How can a small helical protein grip a surface where nonpolar patches lie among charges of both signs? That is the problem posed by this site on an isochorismatase-like domain-containing protein from Hyphomicrobiales, which mixes prolines and alanines with acidic and basic side chains.

Target sequence: MTETMDLIRPRKPLRRLVLEARGRPIAIDAARAALVVVDMQNDFLSPDGWFAARGIDDAWAKPLCPVIERMTALARREGLPVIWVNWGTRPDLMEIHPSHRRKARPSIGDPGYDARMKNGRGPVLERGGWGAAIVPELTVVDTDIHVEKHRYTGFFDNELDSVLRNLDVTTLLVAGINLDRCVLATVMDACHAGYDAVLLADATGTHAPVFCADAALLLIEQVFGFVSTSAALEAAFAAAEPA

Starting binder, a 94-residue minibinder: MSRRERNEELAEEVLRELERMSRTDEEKARKIIKLLIVQMRNYKRVALGFVDVKAYIRILISSVDWYMRKERLSESDRRVLEEVKRALEEYLRR

Modelled complex:
Amino acid sequence: MTETMDLIRPRKPLRRLVLEARGRPIAIDAARAALVVVDMQNDFLSPDGWFAARGIDDAWAKPLCPVIERMTALARREGLPVIWVNWGTRPDLMEIHPSHRRKARPSIGDPGYDARMKNGRGPVLERGGWGAAIVPELTVVDTDIHVEKHRYTGFFDNELDSVLRNLDVTTLLVAGINLDRCVLATVMDACHAGYDAVLLADATGTHAPVFCADAALLLIEQVFGFVSTSAALEAAFAAAEPA
Amino acid sequence: MSRRERNEELAEEVLRELERMSRTDEEKARKIIKLLIVQMRNYKRVALGFVDVKAYIRILISSVDWYMRKERLSESDRRVLEEVKRALEEYLRR
């Protein structure tokens, strides 16, 4: 007898979830959704980190931590993958565009990608280093998935697309920073790759001027994805549960 | 009055109360209350039109609990934050 190799992948039953969003409510399949958390790293949020060394305080980002913590707990409880998408640079910086090393230093005294942080914190966003590590304020568990990125977008030259396809994910619930930079770029590329990106707008932020945040929200709402909130997502799950 | 207008009025009441409570002499509690104000102002910017304000007040209460777990707080700082939590809970009952 010839043994048959089964190429049929098991699929979870459909889980229709209706959540409030800008414009009108949207329906997603929660069985094919993942929470994607972008760049919640020490070099961006810590007073010992890279942004602080550039004179950018943490007041814009610190309030995101309890919201994102609540969302990662919700996602795990509901069986959604939690995917952390984070910078991790090579020690030799060979993957960082040479002009962008310079661009990261808007003034001659400012630390760029090639800088080392004080207090033994080490190189900026280095793979495996403290600066690249997720902030200790957020809980990370063994079942969480980690994708290292080397560009502003989460989709270029890394494993994110392969991970999402192997998880049978079609909807991204997106949180993290910066709304008008890495988050926006990731949402745009998710759109181009055929995913539906749903921004959790109260779980994102930027230190850029308010008009940058407003522009990113408008572009996501009108073109590249959908704008919802952590509160809307939580309410949608609560409403879907049996009485 | 419309649902949006009621949500806006309640959001403004919560913000006024948080601003009043932010005048505490307890440094860590003051800093945390200012972060709650940032969080509530963001709700007004991004969610007021389609998320019930009471749902977001529950999120603020959860955030207070989170800060109390994560921060090293004096007894007096904790007492202030417990007062903040009680004030927020009162708005849920209205």

Every structure and binding outcome here comes from computation, not experiment. Each variant changes the current lead, initially the starting binder, and is compared with it.

What does Val38Asn do in the binder's second helix, where the valine rests against target Pro63?

Prediction: The calculation disfavors it. Asparagine keeps no lasting contact, probably because a polar amide is a poor partner for the nonpolar proline ring.

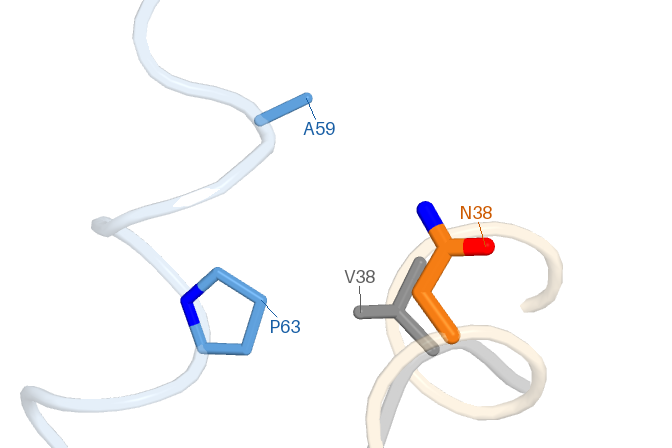
Val38Asn near target Ala59 and Pro63, with the old side chain gray, the new one orange and target residues blue. Throughout, dashed lines are the polar contacts of just the one model drawn; only those that persist from model to model count as bonds in the text.

What about Leu35Glu, a turn earlier, where leucine touches target Lys62 and Pro63?

Prediction: Binding is less likely, by the model. Glutamate keeps both contacts but forms no salt bridge with the lysine. Binder Gln39 gains a hydrogen bond to the target backbone, while binder Val46 leaves target Asp202. An unpaired acid may be costly here.

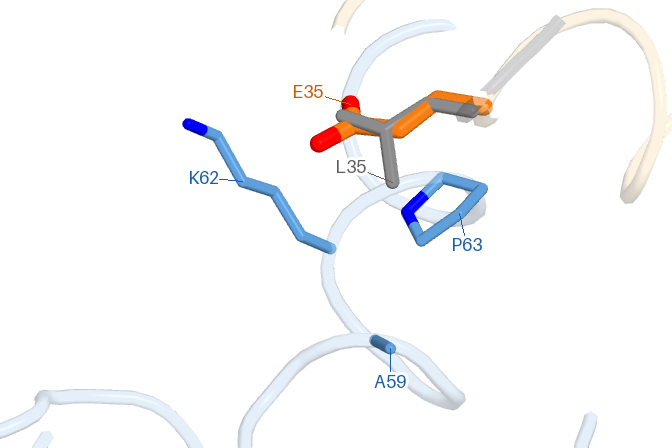
Leu35Glu beside target Ala59, Lys62 and Pro63.

How does Ser63Met fare in the third helix, where serine lies against target Pro66?

Prediction: Predicted affinity decreases sharply, and the model cannot place the binder reliably. The longer side chain may not fit in this particular design, but there are no dependable contacts to confirm that.

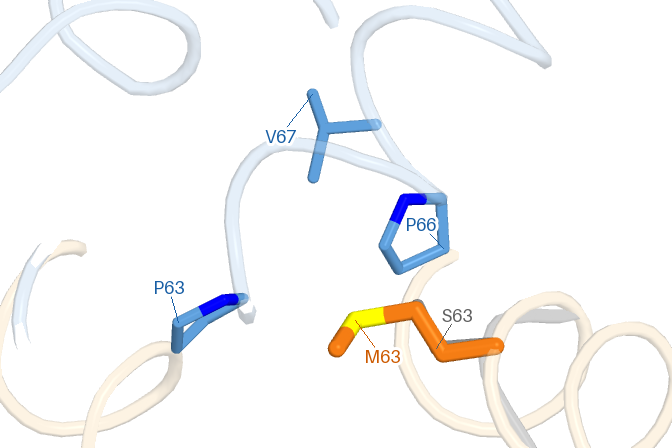
Ser63Met with target Pro63, Pro66 and Val67.

What follows from Arg45Lys with Phe50Tyr? The arginine forms a salt bridge with target Asp214, and the phenylalanine, in a loop, nestles against target Glu20, Ala21, Arg22, Ser228 and Thr229.

Prediction: The pair is disfavored by the calculation. Lysine keeps the bridge, but tyrosine retains only target Ala21 and Arg22, while binder Val51 reaches target Ala231 and Ala232. The added hydroxyl may displace the ring, though neither change is tested alone.

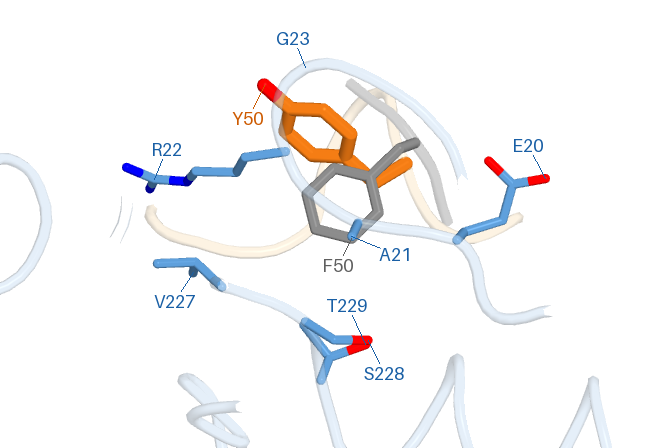
Phe50Tyr among target Glu20, Ala21, Arg22, Ser228 and Thr229.

What happens with Leu35Arg and Ile59Val, where leucine meets target Lys62 and Pro63 and isoleucine meets target Ala231?

Prediction: Predicted affinity increases, and this becomes the current lead. Both new residues keep those partners, while binder Val46 leaves target Asp202 and binder Glu71 loses its salt bridge to target Lys62. The contacts do not explain the gain.

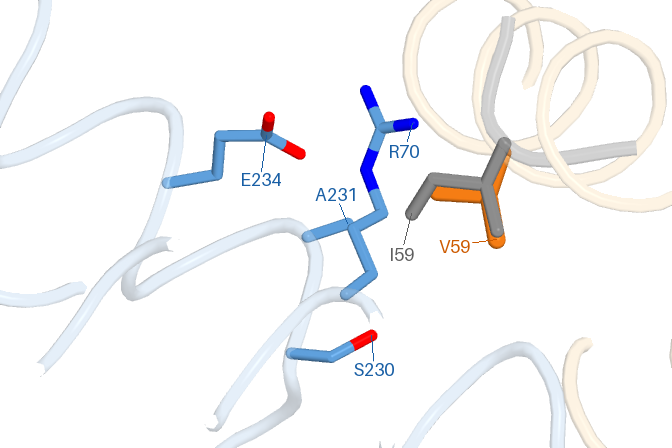
Ile59Val near target Arg70, Ser230, Ala231 and Glu234.

How does the second helix take Val46Leu? The valine touches target Ala201, and its backbone hydrogen-bonds to target Arg22.

Prediction: By the model, this variant is less likely to bind. Leucine keeps both interactions and also reaches target Leu217, so an extra contact need not help. Room may be limited here.

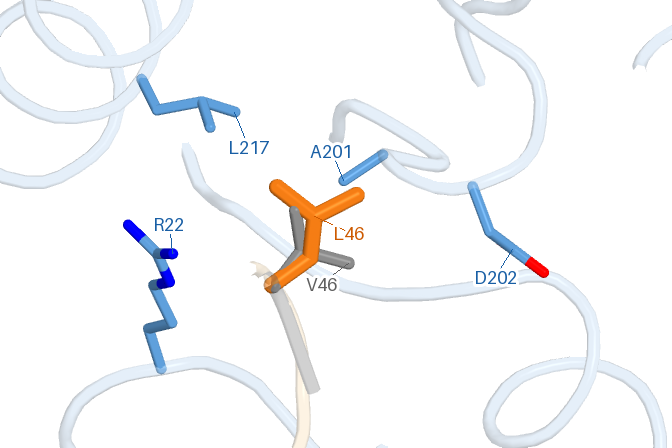
Val46Leu with target Arg22, Ala201, Asp202 and Leu217.

What comes of Trp66Tyr, where the third helix lays tryptophan across target Cys65, Pro66, Glu69 and Glu137?

Prediction: The calculation favors it, and it is carried forward. Tyrosine covers target Cys65, Pro66 and Glu69 and hydrogen-bonds to the Glu137 backbone. Binder Lys70 gains a salt bridge to target Glu69 and a hydrogen bond to target Thr139. The smaller ring may let this end of the helix settle better.

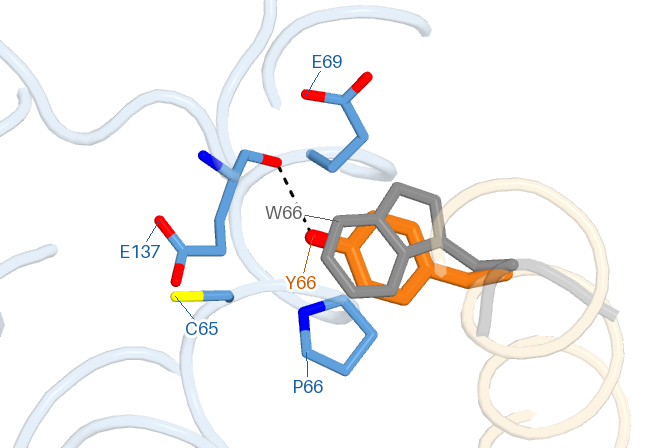
Trp66Tyr against target Cys65, Pro66, Glu69 and Glu137.

What is the effect of Asn42Thr with Ser62Asp? The asparagine only grazes target Ala201, Asp202 and Thr204, while the serine hydrogen-bonds to target Arg70.

Prediction: Binding becomes more likely, by the model, and both changes join the current lead. Threonine settles against target Asp202. Aspartate lies against target Arg70, whose opposite charge may outweigh repulsion from nearby target Glu234. Either change could be responsible.

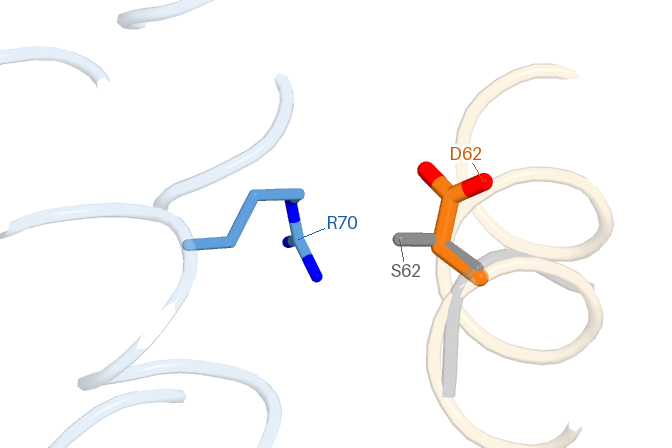
Ser62Asp beside target Arg70.

How do Arg35Asn and Ser63Met behave together, with arginine on target Lys62 and Pro63 and serine on target Pro66?

Prediction: Predicted affinity is about unchanged, so the current lead stays. Asparagine keeps only target Pro63, methionine touches target Pro66, and binder Gln39 gains contacts with target Pro63 and Asp202. Methionine's earlier penalty apparently depends on the surrounding sequence.

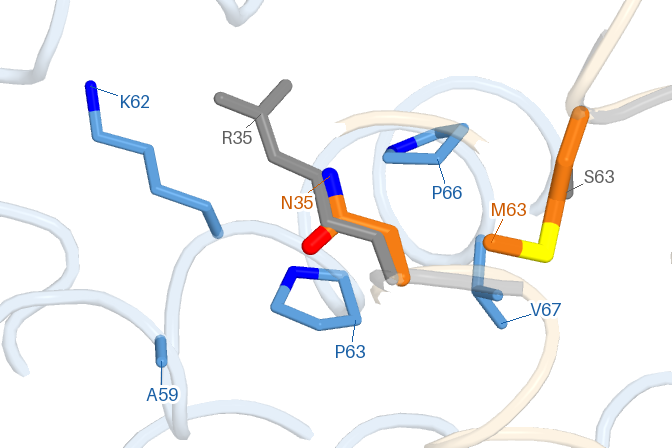
Arg35Asn and Ser63Met near target Lys62, Pro63 and Pro66.

What about Arg35His with Lys70Glu? The arginine touches target Lys62 and Pro63, and the lysine bonds to target Glu69 and Thr139.

Prediction: This combination is disfavored by the calculation. Histidine keeps the arginine's partners, but glutamate holds nothing steadily, and new hydrogen bonds from binder Gln39 and Tyr67 do not compensate. Placing an acid near target Glu69 is a plausible cause, though it is not isolated.

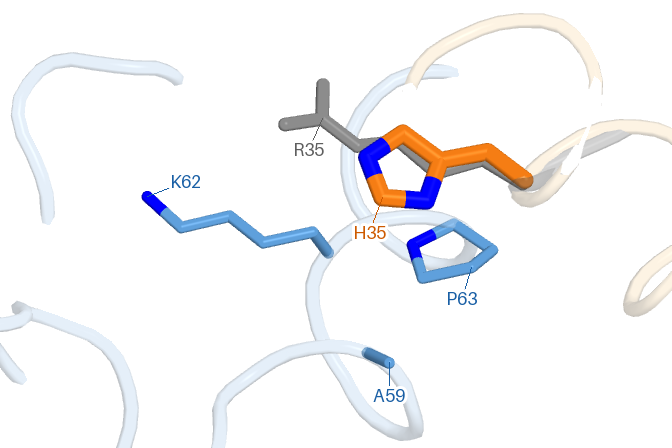
Arg35His beside target Ala59, Lys62 and Pro63.

What do Gly49Asp in the loop and Val53Ala in the third helix do, when neither old residue has a lasting target contact?

Prediction: Predicted affinity increases, giving a new current lead. Neither new residue engages the target, although binder Tyr67 gains a hydrogen bond to the backbone of target Lys62. The effect may be indirect, through the binder's own shape.

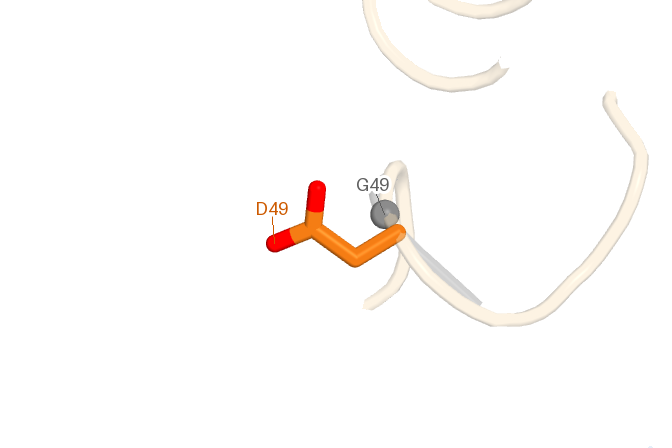
Gly49Asp, with no target residue close enough to be drawn.

How does the loop respond to Ala47Arg with Phe50Trp? The alanine brushes target Thr229, and the phenylalanine spans target Glu20 to Arg22, Ser228 and Thr229.

Prediction: The calculation strongly disfavors the variant. Arginine finds no steady partner, tryptophan loses target Ser228 and Thr229, and binder Lys70 loses its salt bridge. The larger ring may fit poorly, but the arginine could also contribute.

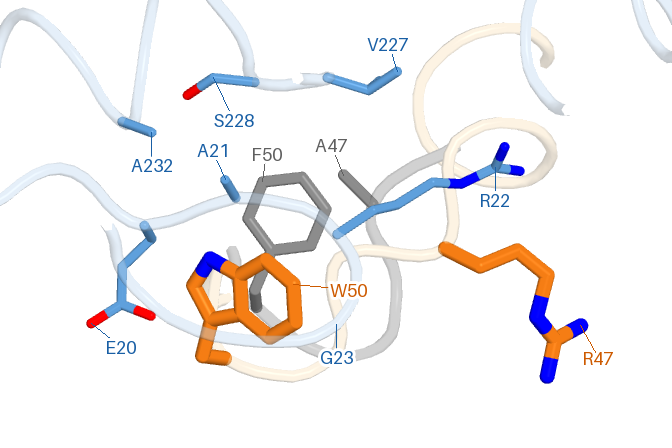
Phe50Trp and Ala47Arg near target Glu20, Ala21, Arg22 and Ser228.

What results from Val46Ala with Lys70Arg, where valine contacts target Arg22 and Ala201 and lysine pairs with target Glu69?

Prediction: Binding is about as likely as before, by the model, and neither change is kept. Alanine retains the backbone bond to target Arg22 but loses Ala201, and binder Tyr56 leaves target Ala231. Arginine keeps the bridge and adds hydrogen bonds to target Pro136, Glu137 and Thr139. Gains and losses may cancel.

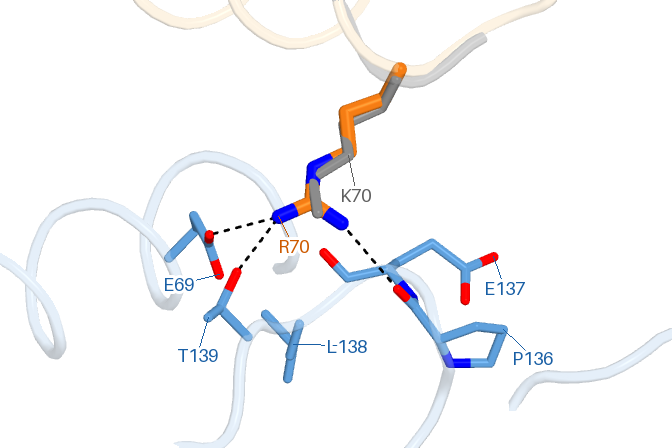
Lys70Arg with target Glu69, Pro136, Glu137 and Thr139.

What about Arg45Lys with Tyr67Phe? The arginine bonds to target Arg22 and Asp214, while the tyrosine touches target Pro66 and hydrogen-bonds to the target Lys62 backbone.

Prediction: The calculation shows no clear preference, so the current lead stands. Lysine keeps both bonds, and phenylalanine keeps the proline contact without the hydrogen bond. Binder Lys70 loses its bridge as small contacts form elsewhere. This tolerance suggests Phe50Tyr drove the earlier decline alongside Arg45Lys.

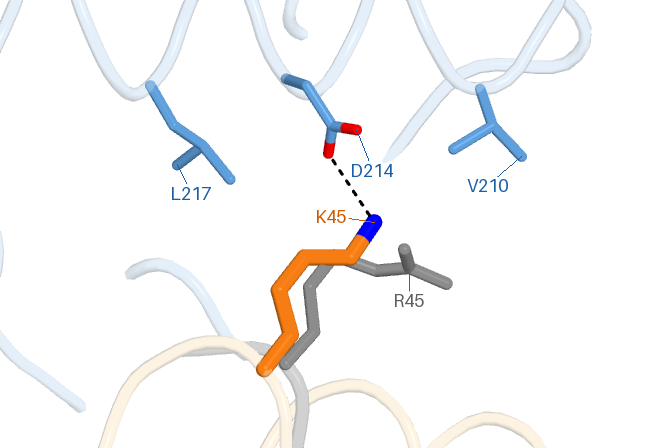
Arg45Lys near target Val210, Asp214 and Leu217.

How do Arg35Lys and Ser63Glu fare, replacing an arginine on target Lys62 and Pro63 and a serine on target Pro66?

Prediction: The variant is far less likely to bind, by the model. Lysine keeps only target Pro63. Glutamate touches target Pro66 and forms a salt bridge with target Arg70, but binder Asp62 loses that arginine, and binder Tyr66 and Tyr67 each lose an interaction. The neighboring acids may compete, though the lysine's share is unknown.

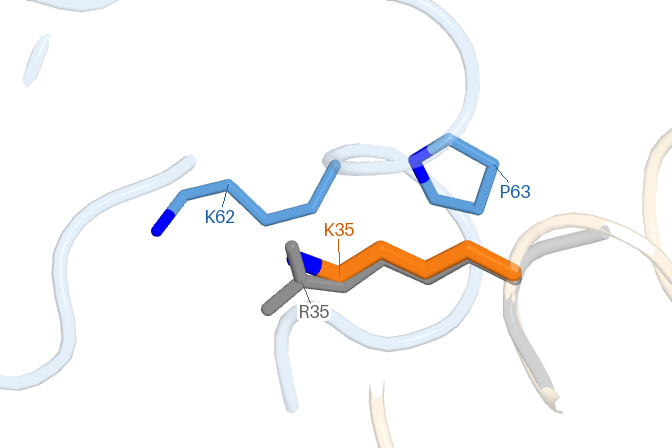
Arg35Lys beside target Lys62 and Pro63.

What happens with Thr42Leu and Phe50Leu, where threonine meets target Asp202 and phenylalanine fills the patch from target Glu20 to Arg22, Ser228 and Thr229?

Prediction: Predicted affinity decreases. Binder Leu42 keeps its partner, but binder Leu50 loses target Thr229, and the backbone bonds from binder Arg45 and Val46 to target Arg22 disappear. Either leucine might shift this end of the helix.

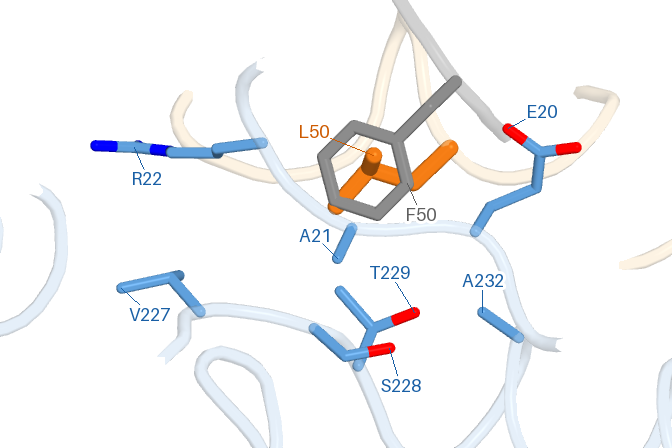
Phe50Leu among target Glu20, Ala21, Arg22, Ser228 and Thr229.

What is the effect of Arg35Tyr with Gln39Leu? The arginine touches target Lys62 and Pro63, and the glutamine skims target Pro63, Pro66 and Val67.

Prediction: The calculation rates it about level, and it is not adopted. Tyrosine adds target Ala59 and a hydrogen bond to target Asp58, while leucine rests on target Pro63 and Val67. Losing the bonds to target Arg22 and the bridge to target Glu69 may offset these gains.

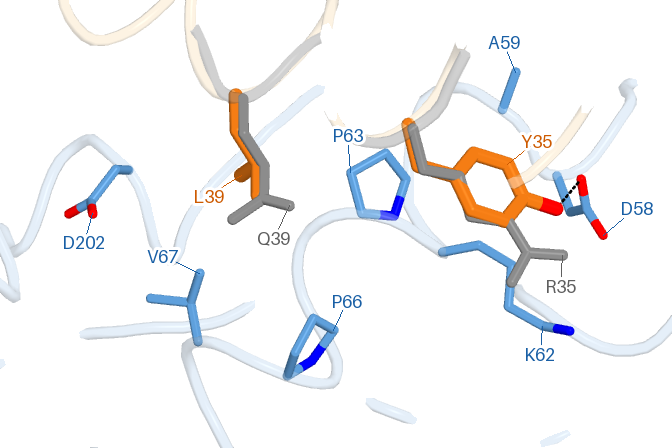
Arg35Tyr and Gln39Leu with target Asp58, Ala59, Lys62, Pro63 and Val67.

What does Tyr66Phe do, where tyrosine covers target Cys65, Pro66 and Glu69 and hydrogen-bonds to the target Glu137 backbone?

Prediction: Predicted affinity holds about steady, and tyrosine stays. Phenylalanine touches the same residues, while binder Lys70 now bonds to that backbone. Ring size therefore seems to matter more than the hydroxyl.

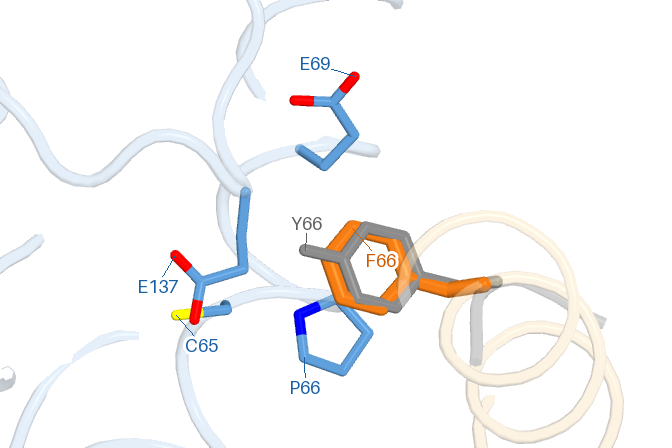
Tyr66Phe against target Cys65, Pro66, Glu69 and Glu137.

The best design overall carries Leu35Arg, Asn42Thr, Gly49Asp, Val53Ala, Ile59Val, Ser62Asp and Trp66Tyr. The calculation favors it strongly over the start and models its interface with confidence, including a salt bridge between binder Asp62 and target Arg70.

Final binder: MSRRERNEELAEEVLRELERMSRTDEEKARKIIKRLIVQMRTYKRVALDFVDAKAYIRVLIDSVDYYMRKERLSESDRRVLEEVKRALEEYLRR

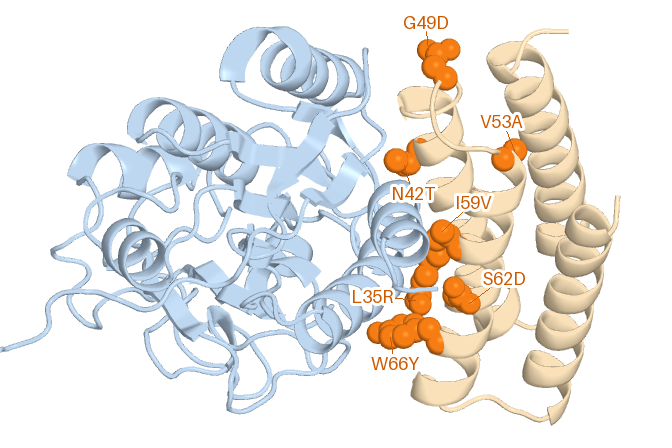
The final complex, with the target pale blue, the binder pale orange and side chains that differ from the start as orange spheres.

What, then, does this target want from a binder?

The predictions favor covering the target's prolines, with valine at binder position 38 on Pro63 and a single aromatic ring at binder positions 66 and 67 on Pro66. At binder position 50, every variant replacing phenylalanine is disfavored, though each carries a second change. Compact residues suit binder positions 42 and 46, and the best design keeps binder Tyr56 on target Asp202 and Ala231.

The favored charges are positive at binder positions 45 and 70, facing target Asp214 and Glu69, and negative at binder position 62, facing target Arg70. Binder position 35 accepts varied side chains, while serine is the safest choice at 63.

On the binder, the predictions argue against asparagine at 38, leucine at 46, tryptophan at 66 and glutamate at 35, and less certainly against glutamate at 63 or 70. Added contacts alone are a poor guide, since they often come with losses elsewhere.